# Substitutions in a minibinder against a Streptomyces DUF317 protein

The binder covered a surface of strands, loops and short stretches of helix on a DUF317 domain-containing protein from Streptomyces, where acidic side chains lay alongside aromatic and small nonpolar ones. The structures and effects on binding described here are a prediction model's presumably sensible estimates, and none was measured.

Target sequence: MATATAPVTAAPALAHRVAERLPHRDGNAWTVAPYAAWWTTRPAARLTQAGRPGALILAEHPWRTEIAWQLDDREPYEPDLILDRIAPGPVVRETLRLVLPRMDDVAALAYADRPADARRARLRHLNLIGSAVRAHGPATVNRTGSHPNSDLVEWSSQGVRYAVTLIGANPACDLSVSGPVADVEQVLPLFLPERAAETSRFPLRDVRTRLGRRVAAHLVQYTPVDQLDDGELTFGAATGPFGYVCPPADPAARIRDTTPVVAELHGVGVDHLVHLAARLAS

Starting binder: MKRREFEEMVKGMSLEEKIELLRRLIEEMDVSSVSHLRILIGLASKEDFREFKRKYRKYYREYKRRREER

The 70-residue binder made most of its contacts through helix 4, with others from helix 3, the loop preceding it and helix 1. Each trial was made from, and compared with, the best design so far, called the template.

## Trial 1: S35H+F49N

With S35H in helix 3 and F49N in helix 4, predicted binding was far weaker. Binder Phe49 had rested against target Ala237, Ala238 and Phe242, while Ser35 only grazed target Ala112 and Ala169. The variant could not be placed reliably on the target. Polar asparagine probably suited the hydrophobic patch poorly, but the bulkier histidine may also have contributed.

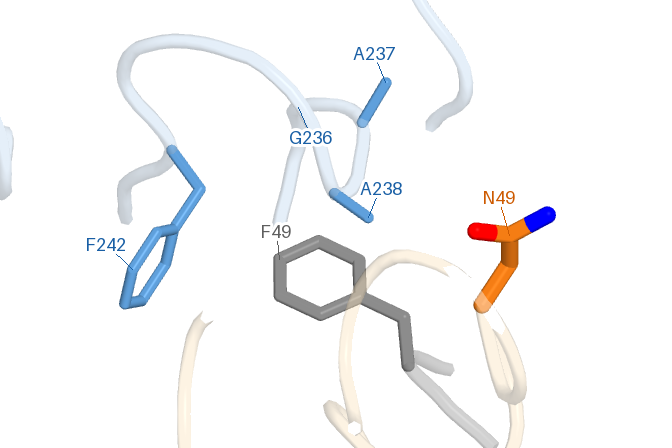
F49N overlaid on the template's pose near target Ala237, Ala238 and Phe242, with the old side chain gray, the new one orange and target residues blue. The close-ups each come from a single predicted structure, whose polar contacts are dashed; a bond that most other predictions lack is treated as absent in the text.

## Trial 2: R61F

R61F, in helix 4, was expected to reduce affinity sharply. Binder Arg61 had formed salt bridges with target Asp230 and Glu232, and without it no dependable pose emerged. A phenyl ring offers these carboxylates neither charge nor hydrogen bonds, which likely explained the loss.

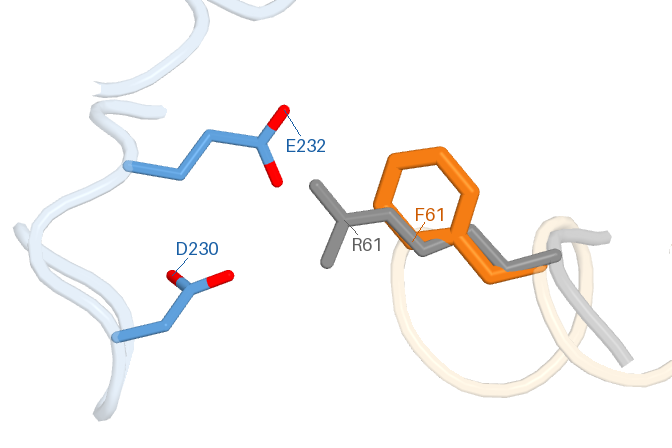
R61F overlaid on the template's pose beside target Asp230 and Glu232.

## Trial 3: R54M

Predicted binding was much weaker with R54M, also in helix 4. Binder Arg54 had donated a hydrogen bond to the backbone of target Gln227 and lain against Leu228. The variant's position was uncertain. Methionine keeps a long, flexible chain, so the missing polar, charged tip was the probable cause.

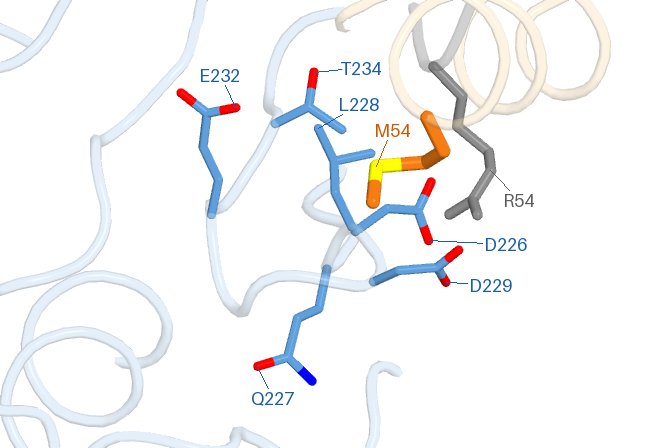
R54M overlaid on the template's pose near target Asp226, Gln227 and Leu228.

## Trial 4: D30Q+R38Y

D30Q in the loop and R38Y in helix 3 left predicted binding essentially unchanged. Binder residue 30 lost its faint contact with target Asn149. Arg38 had leaned on target Asn170, whereas Tyr38 merely brushed Ala238 and Thr239. Neither original side chain appeared essential at this stage, and the starting design remained the template.

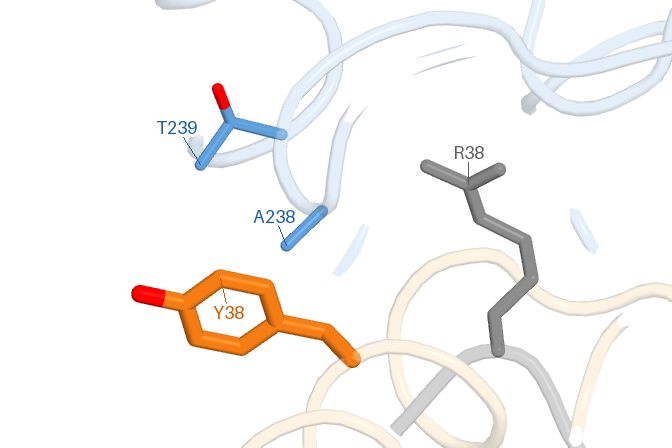
R38Y near target Ala238 and Thr239, with the template laid onto the variant's pose.

## Trial 5: R3K+R67Q

R3K in helix 1 and R67Q in helix 4 had no appreciable effect on expected affinity. Binder Lys3 met target Val106 as arginine had, and Gln67 kept the contact with target His147 but lost Pro148. Elsewhere, binder Arg50 and Tyr60 settled against target Asp226 and His266, respectively. These shifts may have offset one another, and the pair was not kept.

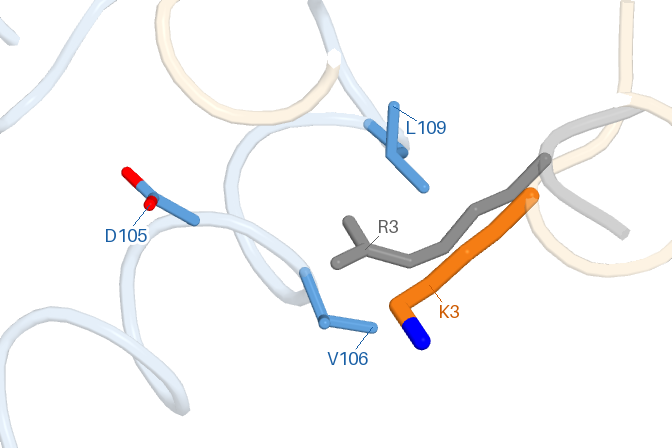
R3K beside target Asp105, Val106 and Leu109.

## Trial 6: K53R

Predicted binding was weaker with K53R in helix 4. Binder Lys53 had lain against target Thr234 and Phe242 and hydrogen-bonded to the backbone of Gly236, while its own backbone bonded to Tyr244. Arginine preserved the charge, yet the complex could not be modelled with confidence, so the contacts offered no explanation. The template retained lysine.

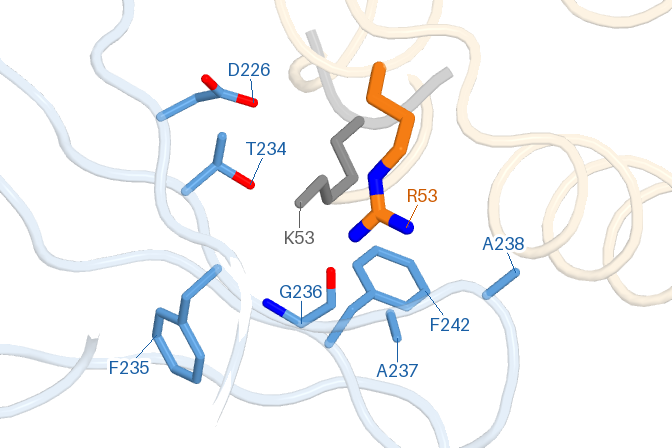
K53R overlaid on the template's pose near target Thr234, Gly236 and Phe242.

## Trial 7: Y56F+Y60R

Y56F and Y60R, a turn apart in helix 4, were together expected to enhance affinity. Binder Phe56 gave up tyrosine's hydrogen bond to target His266 but still nestled against Phe242, Tyr244 and His266. Binder Tyr60 had scarcely reached target Asp174, whereas Arg60 formed a salt bridge with it. The new charge pair was a plausible source of the gain, although the substitutions were not tested separately. Both entered the template.

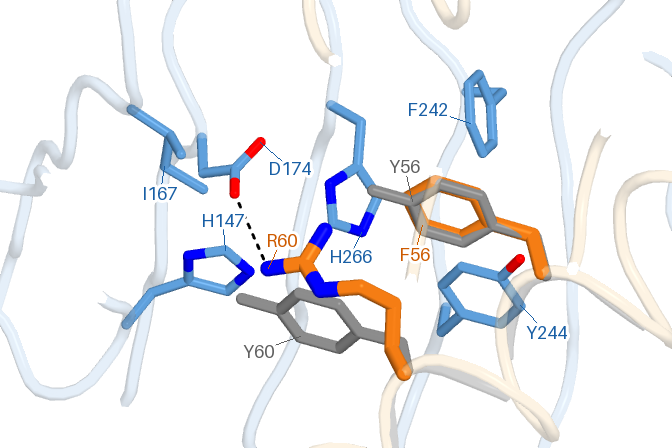
Y56F and Y60R with target Asp174, Phe242, Tyr244 and His266.

## Trial 8: K53R

On the updated template, K53R made predicted binding stronger. Binder Arg53 kept lysine's contacts with target Thr234, Gly236, Phe242 and Tyr244, and added a hydrogen bond to the backbone of Pro224 and contact with Phe235. Its broad guanidinium group can span separate backbone carbonyls more readily than lysine's amine can.

The same substitution had been unfavorable in trial 6, so its value depended on the background. Perhaps Phe56 and Arg60 held helix 4 in a position that accommodated it. Arg53 was carried forward.

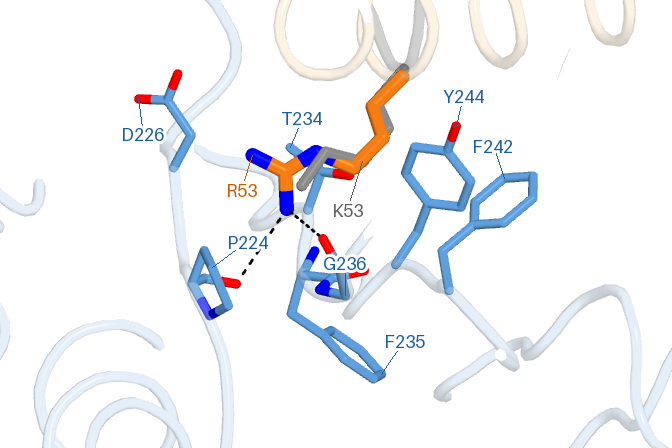
K53R with target Pro224, Thr234, Phe235, Gly236, Phe242 and Tyr244.

## Trial 9: R67V

R67V, near the binder's C-terminus, was expected to reduce affinity. Both arginine and valine touched target Pro148, so the contacts did not account for the decline. Glutamine had been tolerated here alongside R3K, suggesting that a longer polar side chain suited this helix end better than β-branched valine, which favors helices less.

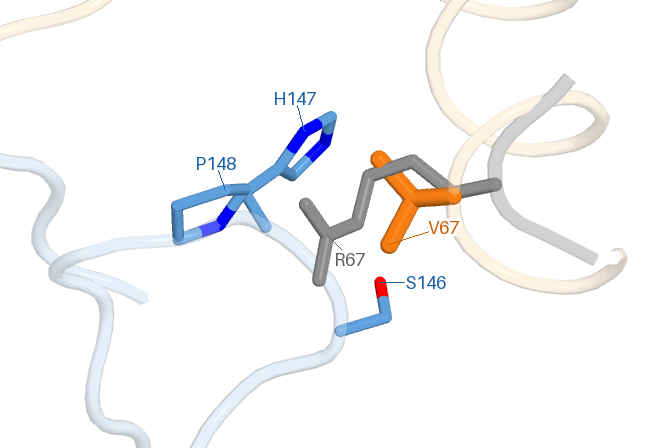
R67V beside target Ser146, His147 and Pro148.

## Trial 10: V34I+R60A

Combining V34I in helix 3 with R60A in helix 4 left predicted binding far weaker. Binder Ala60 lost the salt bridge to target Asp174, and Ile34 traded valine's contact with target Ile167 for a glancing one with Asn170. The binder's loop also loosened, with Met29 leaving target Ile167 and Val31 leaving Pro115 and Ala118. The result was consistent with a useful role for Arg60, but extra bulk at position 34 could also have displaced the binder.

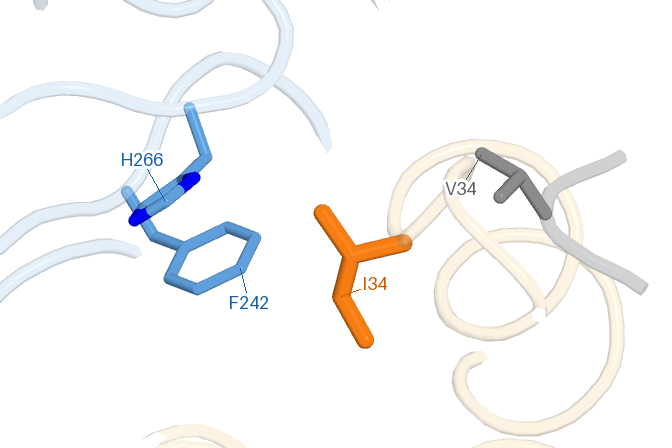
V34I with target Phe242 and His266, the template having been laid onto the variant's pose.

## Trial 11: Y63F

Removing a hydroxyl from helix 4 with Y63F gave weaker predicted binding. Binder Phe63 kept the contact with target His147 and added Pro148. Binder Met29 moved from target Ile167 to Pro148, and Val31 gained a backbone hydrogen bond with target Ala169. The shift of Met29 may have been costly, but the contacts gave no clear reason for the decline. Tyr63 stayed.

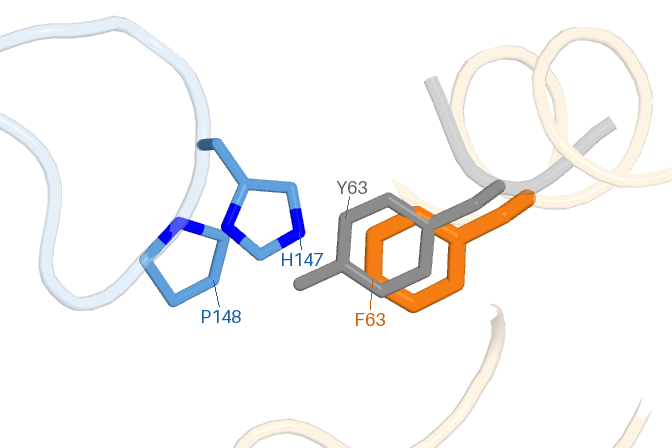
Y63F beside target His147 and Pro148.

## Trial 12: R57Y

A large drop in affinity was expected from R57Y in helix 4. Binder Arg57 had stretched along target Leu228, Glu232 and Tyr244 while forming salt bridges with Glu232 and Glu264. The tyrosine variant had no trustworthy placement. Its rigid, neutral ring presumably could not replace a side chain that supplied both nonpolar contact and positive charge.

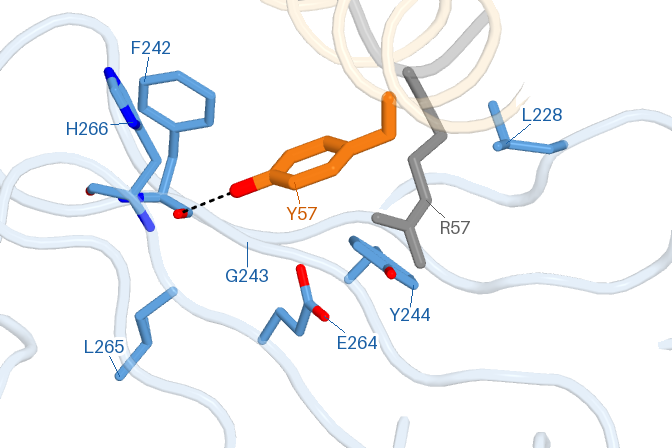
R57Y near target Leu228, Tyr244 and Glu264.

## Trial 13: V31T+H36F

Predicted binding grew stronger with V31T in the loop and H36F in helix 3. Binder Val31 had sat among target Ala112, Pro115, Ala118, Gly168 and Ala169. Thr31 hydrogen-bonded to the backbone of Ala112, stayed against Pro115, Ala118 and Gly168, and exchanged Ala169 for Asn149. Threonine resembles valine in shape but carries a hydroxyl, which seemed to suit a pocket with accessible backbone.

Binder Arg50 also came against target Asp226. Residue 36 made no consistent target contact before or after, though an effect through the binder's own fold remained possible. Both substitutions joined the template.

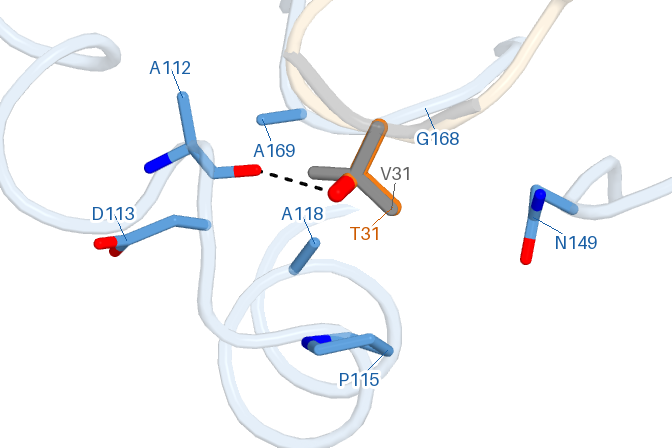
V31T among target Ala112, Pro115, Ala118, Asn149 and Gly168.

## Trial 14: F49Y+R50Q

F49Y+R50Q, at adjacent positions in helix 4, was expected to reduce affinity greatly. Binder Tyr49 gained hydrogen bonds to the backbone of target Gly236 and Ala237 and still touched Ala237 and Ala238, but lost Phe242. Gln50 remained against target Asp226 without a positive charge. More distant contacts also disappeared, between binder Arg3, Met29 and Thr31 and target Leu109, Asn149 and Gly168, respectively. Either substitution might have shifted the binder, and the new hydrogen bonds evidently did not compensate.

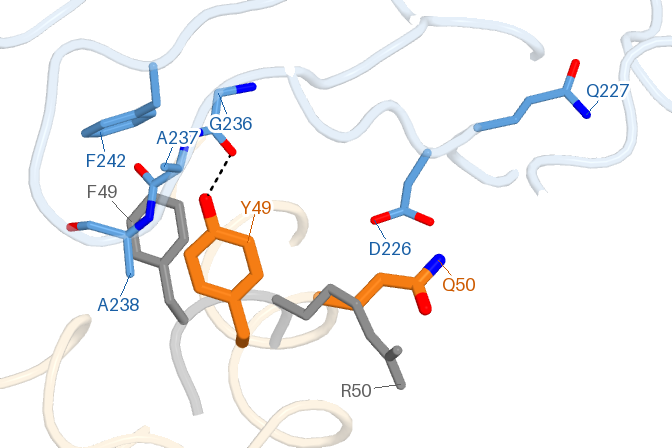
F49Y and R50Q with target Asp226, Gly236, Ala237, Ala238 and Phe242.

## Trial 15: R38Y+R53Q

With R38Y in helix 3 and R53Q in helix 4, predicted binding was much weaker. In this template, binder Arg38 formed a salt bridge with target Asp105 and touched Asn170 and Ala172, whereas Tyr38 only skimmed Phe242, His266 and Gly267. Binder Gln53 lost the salt bridge to target Asp226 and the hydrogen bonds to the backbone of Pro224 and Gly236, gaining one to that of Phe235. Binder Ser32 also lost its backbone bond with target Ala112.

R38Y had been tolerated in trial 4, which cast suspicion on R53Q. However, Arg38 had acquired its salt bridge since then, so both losses may have mattered.

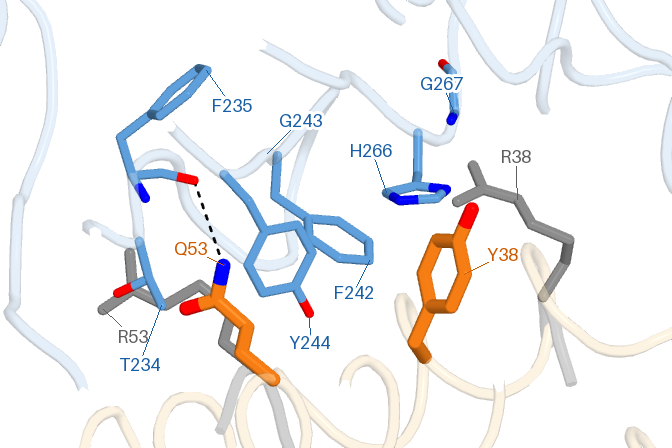
R53Q and R38Y near target Thr234, Phe235, Phe242, Tyr244 and His266.

## The resulting design

The best design overall came from trial 13 and carried V31T+H36F+K53R+Y56F+Y60R. Its interface was confidently modelled, and its predicted binding was far stronger than that of the starting binder.

Final binder: MKRREFEEMVKGMSLEEKIELLRRLIEEMDTSSVSFLRILIGLASKEDFREFRRKFRKYRREYKRRREER

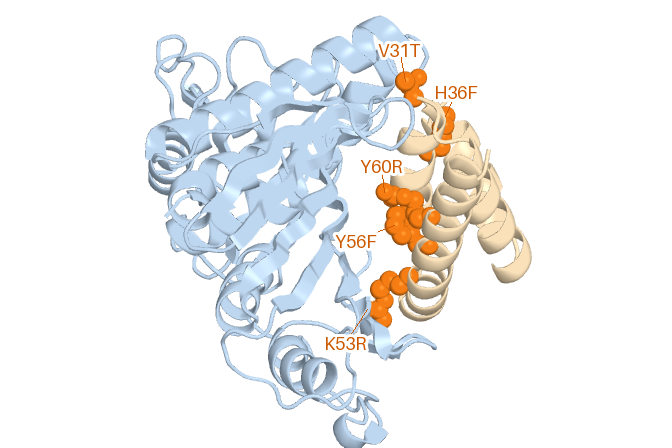
The final complex, with the target pale blue, the binder pale orange and side chains differing from the start shown as orange spheres.

## What the predictions favored

The predictions favored an arginine-rich face on binder helix 4. Arg54, Arg57 and Arg61 had the clearest support, since single uncharged replacements were each very costly. They faced the acidic region formed by target Asp226, Asp230, Glu232 and Glu264. Arg60 paired with target Asp174, and Arg53 reached both Asp226 and nearby backbone, although it helped only once Phe56 and Arg60 were present.

The best design placed phenylalanines at binder positions 49 and 56 against target Phe242 and its neighbors. Small side chains, Thr31 and Val34, fitted near target Ala112 and Ile167, respectively. The evidence for these positions came from paired substitutions and was less certain. Near target His147 and Pro148, the predictions preferred tyrosine to phenylalanine at binder position 63 and a long polar residue at 67.

The changes most disfavored were those that removed positive charge opposite the target's acidic residues or accompanied a loss of aromatic contact with its Phe242, even when new hydrogen bonds formed.